# Designing a minibinder against an ArsC family transcriptional regulator

The target is an ArsC family transcriptional regulator from Gammaproteobacteria.

Target sequence: MLTVYGIANCDTIKKTKKWLESNSIDFTFHDYKKLGCDAALAAQFVNQFPPDKLINKRGTTWRKLSEEEQQNLDPKSALALIQRETSIIKRPIIHSGDQWLIGYDEGALARLNNP

Starting binder sequence: SSAFANEALDVVHGDLGVDGPKTQKKAEKAIEKAEKEGDINILLKLVEDLKKEFPDVTEKQVKEAVRKIKKVFKKYQN

Co-folded model of the target and the binder:
């Protein structure tokens, strides 16, 4: 089973869903606005992705962080941050079996569906 | 670049509730143009266009976004 993590009203998430649907690939969507990102899920993300890949530094949520928070970003602080501010998580995150992807990449998505 | 641009972008992401790199670029261009030309209707058009692109955005969110855009625009006029 393939799970897509993100925010429904995000253009990249819409593109991801459309690609999967167009390829007849079933998926579950984990909407952070409805389900959040609890400690267990956040720990999985931090384990799979370094903070520089996991955290979207181009958005308004990053801009609003203190200078200290921005300068001291590490796995521990990222763990706390993404639970508190799910909008800062790079989208999409995709999980299928033991494989994890981050960002929209059609080649990577195709390889997941063809084990 | 400006305090105006930051606050206007915050309304798009916070109150209208839309996101994504393509959406952010579209908003930034409209905000820059609205500031340069002093024309709030450019921002109101942006909100309308984004509502069409993201139909799950509610009328309540649109009303709040419009209200805050007007407040931000007035705050940075002269």
């Amino acid at each position: 089973m393939l799970t897509v993590y993100g925010i429904a009203n995000c253009d990249t998430i819409k593109k991801t869903k459309k690609w999967l649907e167009s390829n007849s690939i079933d998926f579950t969507f984990h909407d952070y606005k409805k389900l959040g990102c609890d400690a267990a899920l956040a720990a999985q993300f931090v384990n799979q992705f370094p903070p520089d890949k996991l955290i979207n530094k181009r958005g308004t949520t990053w801009r609003k962080l203190s200078e200290e928070e921005q300068q001291n970003l590490d796995p521990k602080s990222a763990l706390a941050l993404i639970q508190r501010e799910t909008s800062i998580i790079k989208r999409p995150i995709i999980h299928s079996g033991d494989q994890w992807l981050i960002g929209y990449d059609e080649g990577a998505l195709a390889r997941l569906n063809n084990p | 670049s400006s305090a105006f641009a930051n606050e206007a972008l915050d309304v798009v992401h916070g109150d209208l509730g839309v996101d994504g790199p393509k959406t952010q670029k579209k908003a930034e261009k409209a905000i820059e143009k609205a500031e340069k030309e002093g024309d709030i209707n450019i921002l109101l058009k942006l909100v309308e266009d984004l509502k069409k692109e993201f139909p799950d955005v509610t009328e309540k969110q649109v009303k709040e976004a419009v209200r805050k855009i007007k407040k931000v625009f007035k705050k940075y006029q002269n």

All structures and effects on binding described here come from computer modelling, not from measurement.

## The central loop and its flanking helices

Step 1. What does G20H do in the binder's central loop, between helices 1 and 2?

Prediction: The swap is predicted to impair binding, so the starting design remains the incumbent, the best design so far. Gly20 only grazes target Cys10, Asp11 and Arg91, and the histidine variant cannot be placed reliably on the target. The loop may need glycine's small size or backbone freedom, but there are no new contacts to confirm this.

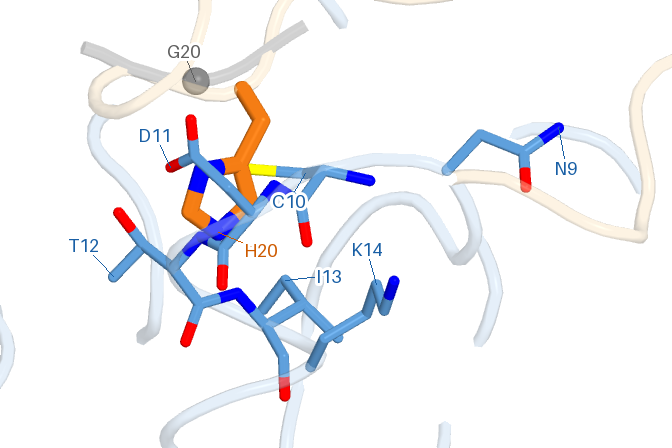
G20H overlaid on the earlier design's pose near target Asn9 to Lys14, with the old side chain gray, the new one orange and target residues blue. Each close-up shows one of several predicted models, with close polar atoms joined by dashes; a bond that most other predictions lack is treated as absent in the text.

Step 2. How does K22E, a charge reversal in binder helix 2, fare?

Prediction: It ranks higher and becomes the incumbent. Glu22 keeps the backbone hydrogen bond that Lys22 makes to target Asp11 and adds a salt bridge to target Lys15, while binder Pro21 settles against target Thr12. These gains seem to outweigh the cost of bringing a negative charge close to Asp11.

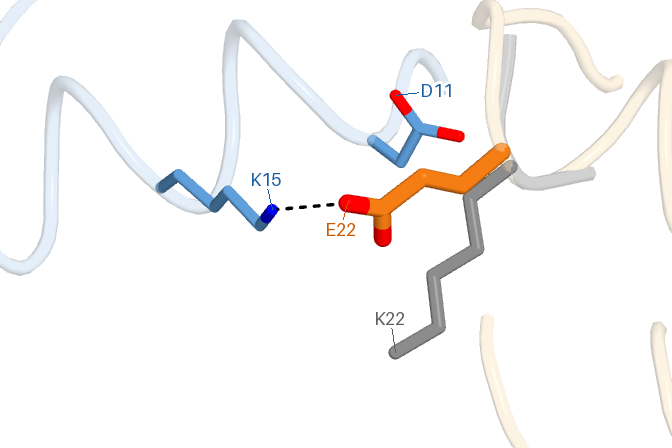
K22E beside target Asp11 and Lys15.

Step 3. What follows from H13F in binder helix 1?

Prediction: The modelled interaction gets weaker, and His13 stays. Histidine rests against target Thr60, whereas phenylalanine hardly reaches it. Binder Gln24 also loses its hydrogen bond to the backbone of target Arg58, although binder Asp19 gains contact with target Cys10. A smaller, polar ring probably suits the threonine's hydroxyl better.

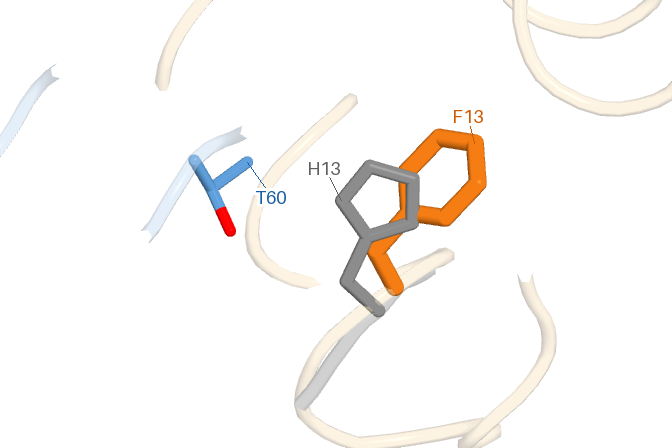
H13F next to target Thr60.

Step 4. One turn earlier in that helix, what is the effect of D10H?

Prediction: This variant ranks lower and is set aside. Asp10 lies against target Thr60 and forms salt bridges with target Arg63 and Lys64; His10 merely leans on Lys64. Binder Asn6 loses its hold on Arg63, and binder Pro21 leaves target Thr12. A mostly neutral histidine is likely a poor substitute for an acid facing two positive side chains.

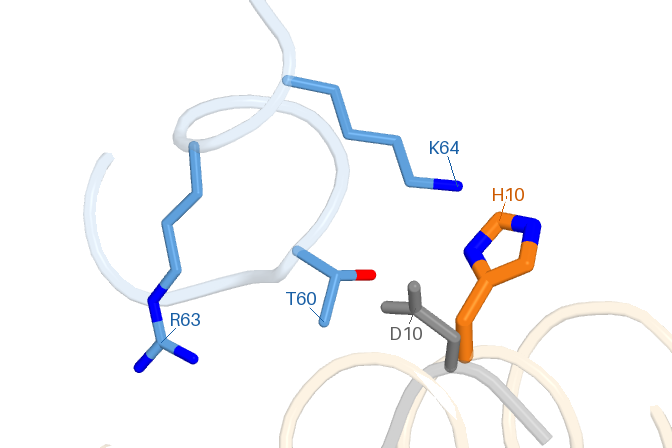
D10H with target Thr60, Arg63 and Lys64.

## Around target Asp11 and Arg63

Step 5. How does the design respond to T23N in binder helix 2?

Prediction: Binding is predicted to diminish sharply, so Thr23 is retained. Threonine hydrogen-bonds to target Asp11 through both backbone and side chain. Asparagine keeps the backbone bond, but its side chain only rests against the aspartate. Although both residues are polar, the short hydroxyl appears to offer a geometry that the longer amide cannot match.

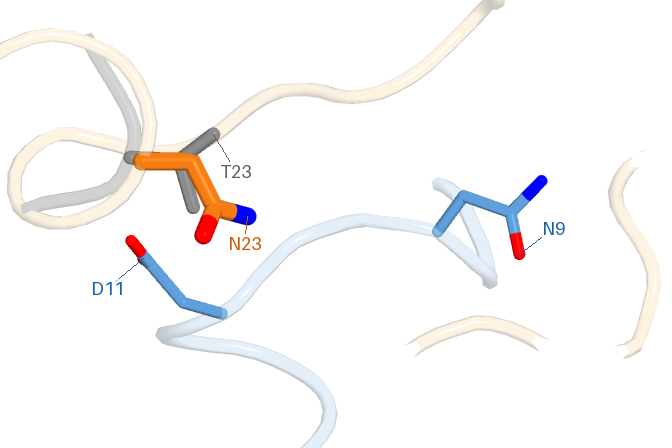
T23N near target Asn9 and Asp11.

Step 6. What happens with F54D, in the loop after binder helix 3?

Prediction: The design ranks far lower, and the incumbent stands. Phe54 spreads across target Asn9, Cys10, Asp11 and Lys14, while the aspartate variant has no dependable bound arrangement. Plausibly the swap both removes a broad packing surface and sets an acid beside the negative Asp11.

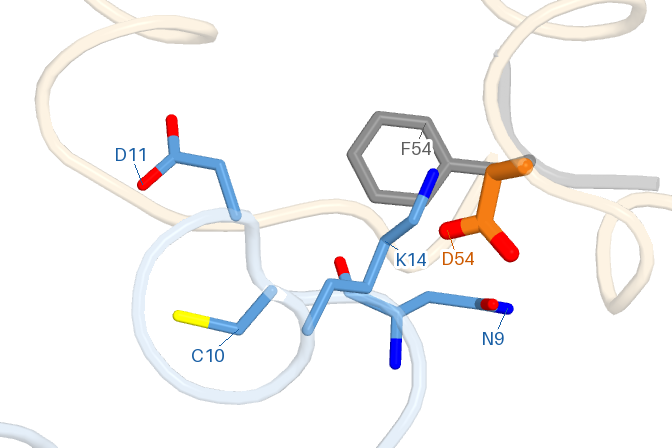
F54D superimposed on the earlier design's pose, with target Asn9, Cys10, Asp11 and Lys14.

Step 7. Back in binder helix 1, what does D10N do?

Prediction: It is predicted to impair binding and is not kept. Asn10 makes neither of aspartate's salt bridges and only brushes target Thr60 and Lys64. Binder Asn6 again lets go of target Arg63, and binder His13 comes away from Thr60. Since asparagine has nearly the shape of aspartate, this swap and D10H together suggest that position 10 needs the negative charge.

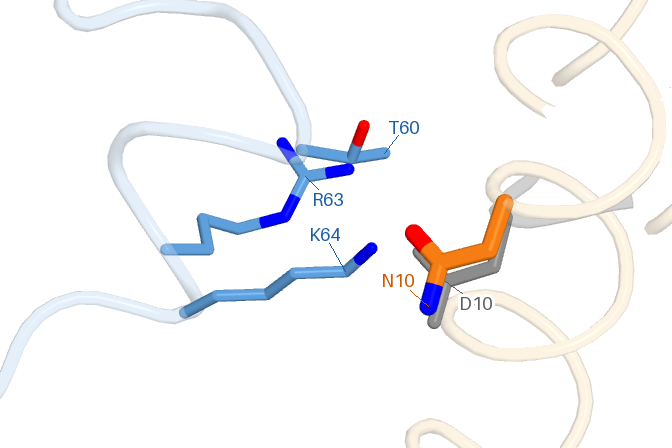
D10N facing target Thr60, Arg63 and Lys64.

## The loops facing target Cys10

Step 8. What comes of D19F, an aromatic in place of an acid in the binder's central loop?

Prediction: The swap is predicted to boost binding, and it joins K22E in the incumbent. Position 19 keeps its backbone-to-backbone hydrogen bonds with target Asn9 and Asp11. Its side chain gives up a salt bridge with target Arg91 and instead packs against target Ile7 and Cys10. Covering this nonpolar patch is apparently worth more than the charge pair, perhaps because charged groups pay a price for shedding water.

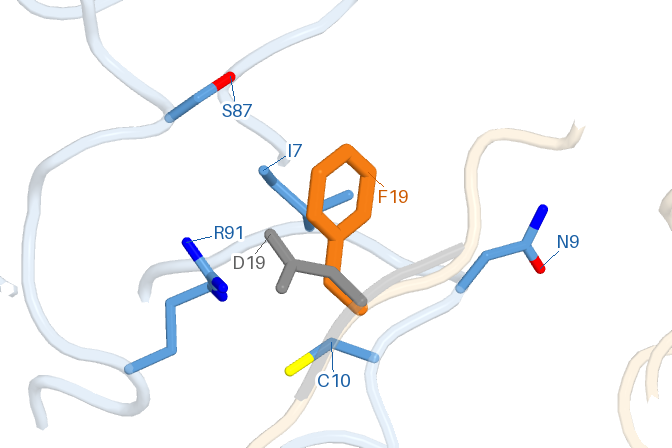
D19F among target Ile7, Asn9, Cys10, Ser87 and Arg91.

Step 9. With Phe19 now in the binder, how does F54D fare?

Prediction: The modelled interaction again gets much weaker, and Phe54 stays. The ring that covers target Asn9, Cys10, Asp11 and Lys14 is gone, and no trustworthy pose emerges. The binder's Phe19 evidently cannot stand in for Phe54, which suggests that the two rings do separate jobs.

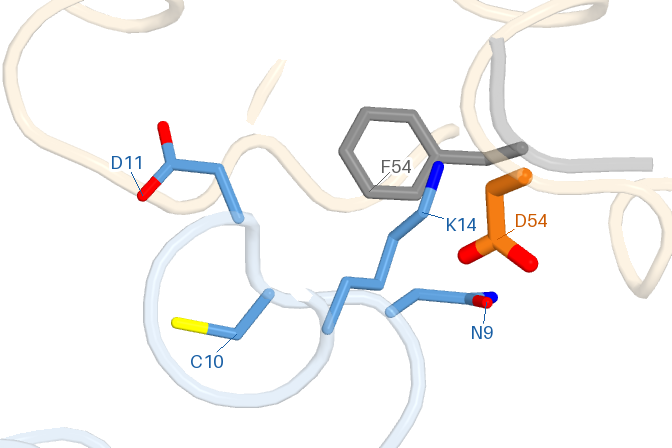
F54D laid onto the earlier design's pose beside target Asn9, Cys10, Asp11 and Lys14.

Step 10. What difference does F19Y make by adding a hydroxyl to the ring in the central loop?

Prediction: The ranking is essentially unchanged, so the incumbent keeps Phe19. Tyrosine preserves the packing against target Ile7 and Cys10 and the backbone bonds to target Asn9 and Asp11. It also touches target Lys33 and hydrogen-bonds to it. That bond may do little more than replace those both groups would make with water.

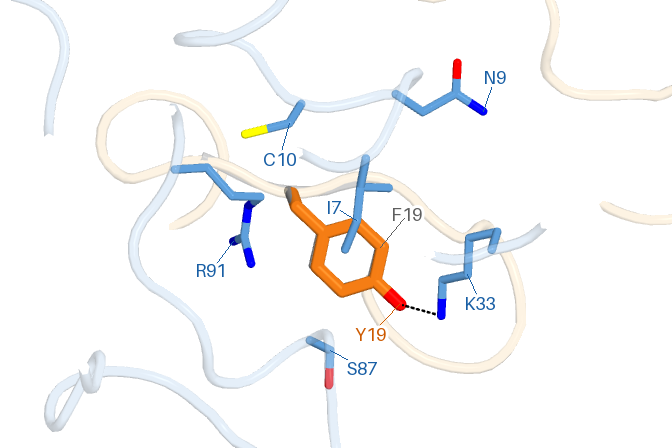
F19Y with target Ile7, Cys10, Lys33 and their neighbours.

## The start of helix 2

Step 11. How does P21N, at the start of binder helix 2, affect the design?

Prediction: It ranks lower and is dropped. Pro21 sits against target Thr12, and asparagine trades that contact for a backbone hydrogen bond to target Asp11. Proline lacks the backbone NH to donate such a bond, but its packing and rigidity may be more valuable here.

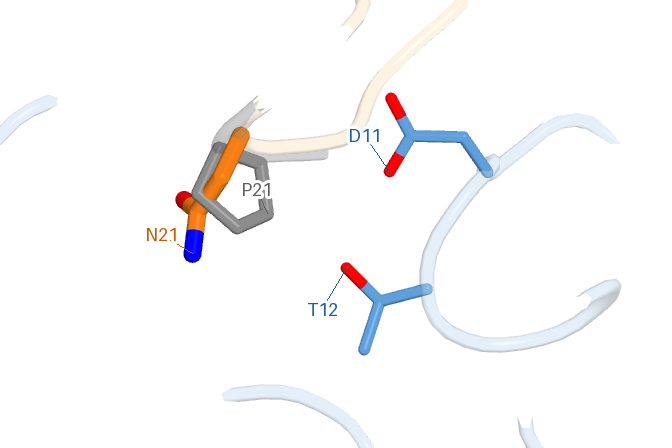
P21N beside target Asp11 and Thr12.

Step 12. What about P21R at the same position?

Prediction: Arginine is also predicted to diminish binding, leaving Pro21 in place. It makes the same trade of target Thr12 for a backbone bond to target Asp11, and brings positive charge near target Arg58. Binder Glu22 loses both its salt bridge with target Lys15 and its unfavorable closeness to Asp11, while binder Phe19 gains contact with target Ser87. Repulsion may contribute, but the loss of the proline ring is the explanation that fits both swaps.

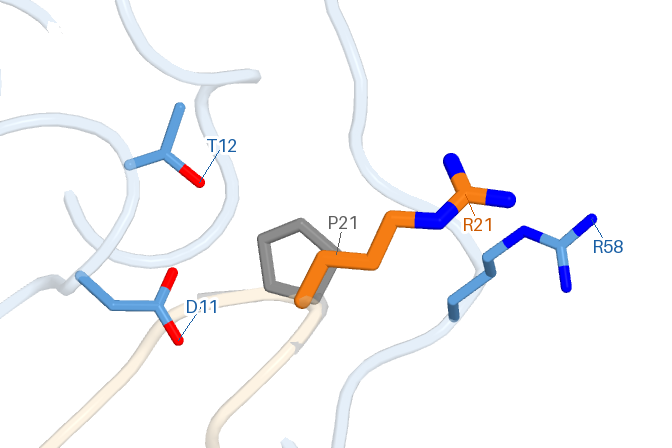
P21R near target Asp11, Thr12 and Arg58.

## The end of helix 1 and the adjoining loop

Step 13. What is the result of G14E, late in binder helix 1?

Prediction: The modelled interaction gets stronger, and the swap is carried forward. Gly14 has no lasting contact with the target, whereas Glu14 lies against target Thr60 and forms a salt bridge with target Lys64. Binder Asp10 gains a hydrogen bond to Thr60, and binder His13 reaches target Gly59, though binder Gln24 loses its bond to the backbone of target Arg58. A second acid probably complements this basic patch, and glutamate also favors a helix more than glycine does.

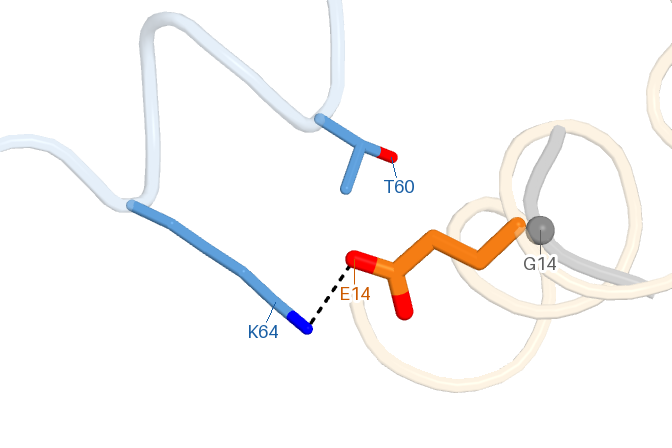
G14E with target Thr60 and Lys64.

Step 14. What does G17K do in the binder's central loop?

Prediction: It is predicted to impair binding severely, so Gly17 remains. Glycine and lysine alike only skim target Asn9. Binder His13 loses contact with target Gly59, and binder Gln24 regains its bond to target Arg58. These small shifts do not explain so large a drop; the loop may depend on a backbone shape that glycine adopts most easily.

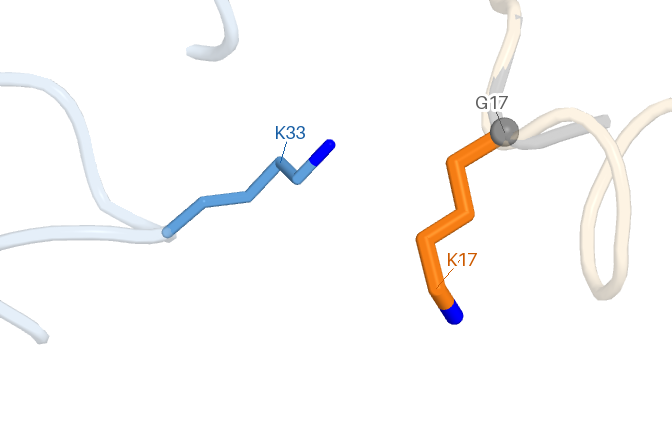
G17K shown with target Lys33.

Step 15. How does E14D, a shorter acid in binder helix 1, compare with the incumbent?

Prediction: Aspartate ranks lower, and Glu14 is kept. The salt bridge with target Lys64 survives, but position 14 no longer packs against target Thr60. Binder Asp10 also loses its contacts with Thr60, and binder His13 leaves target Gly59. In exchange, binder Leu9 touches Thr60 and binder Gln24 bonds to target Arg58. Charge alone seems insufficient here, with glutamate's extra length helping to seat the helix.

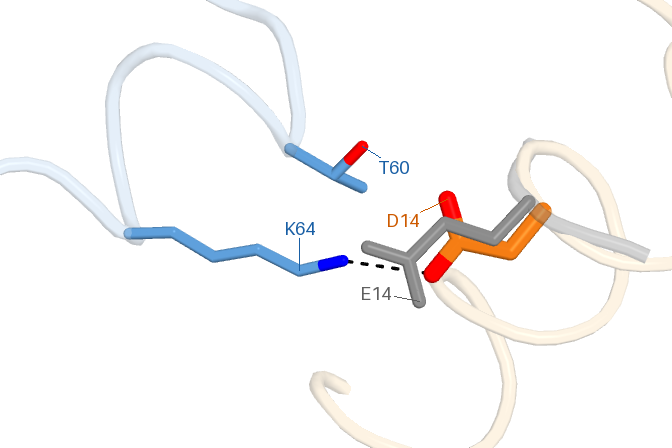
E14D next to target Thr60 and Lys64.

Step 16. What follows from V18D in the binder's central loop?

Prediction: The modelled interaction becomes far weaker, and Val18 stays. Valine has only a glancing contact with target Asn9, while aspartate forms a salt bridge with target Arg91. Binder Phe19 shifts its packing from target Ile7 to Asn9, and binder Glu22 settles against target Asp11 and Lys15. Meanwhile binder Asp10 loses its salt bridge to target Lys64, and binder His13 parts from target Gly59. The new charge pair may pull the loop out of position at the expense of more useful contacts.

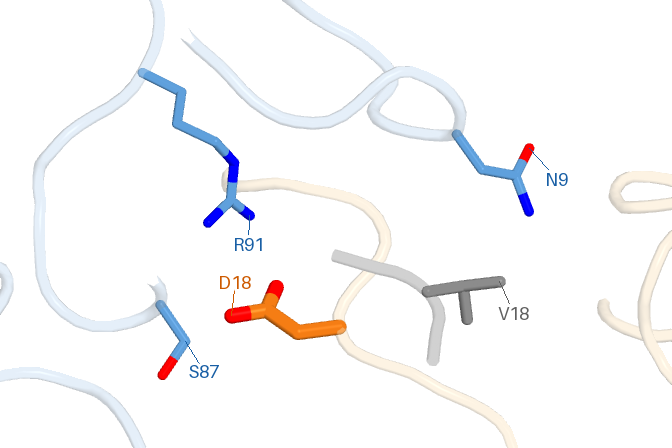
V18D near target Asn9, Ser87 and Arg91.

## The whole interface

The best design overall is K22E/D19F/G14E, which ranks far higher than the starting binder.

Final binder sequence: SSAFANEALDVVHEDLGVFGPETQKKAEKAIEKAEKEGDINILLKLVEDLKKEFPDVTEKQVKEAVRKIKKVFKKYQN

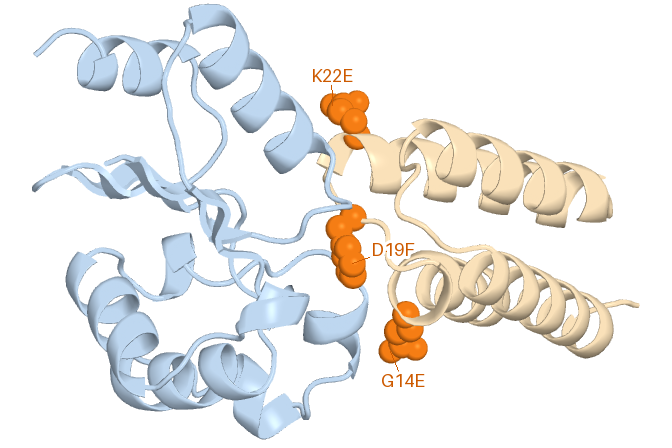
The final complex, with the target pale blue, the binder pale orange and the side chains changed by K22E/D19F/G14E as orange spheres.

The predictions favor a binder that holds two patches of this target. On the first, from target Ile7 to Lys14, they favor aromatic rings at binder positions 19 and 54: phenylalanine or tyrosine at 19, and phenylalanine at 54. Target Asp11 is held by backbone hydrogen bonds from binder positions 19, 22 and 23 and by the hydroxyl of Thr23, while binder Pro21 covers target Thr12. Glutamate is preferred to lysine at binder position 22, although its salt bridge to target Lys15 is not a steady feature of the final model.

On the second patch, target Gly59, Thr60, Arg63 and Lys64, the predictions favor acids along binder helix 1, with aspartate at 10, the longer glutamate at 14 and the polar ring of His13 beside them.

They disfavor neutralizing binder Asp10, replacing Pro21 or Thr23, putting large side chains in place of Gly17 or Gly20, and introducing aspartate at 18 or 54. An added salt bridge or hydrogen bond is no guarantee of better predicted binding, and has to be weighed against the packing and loop shape it may disturb.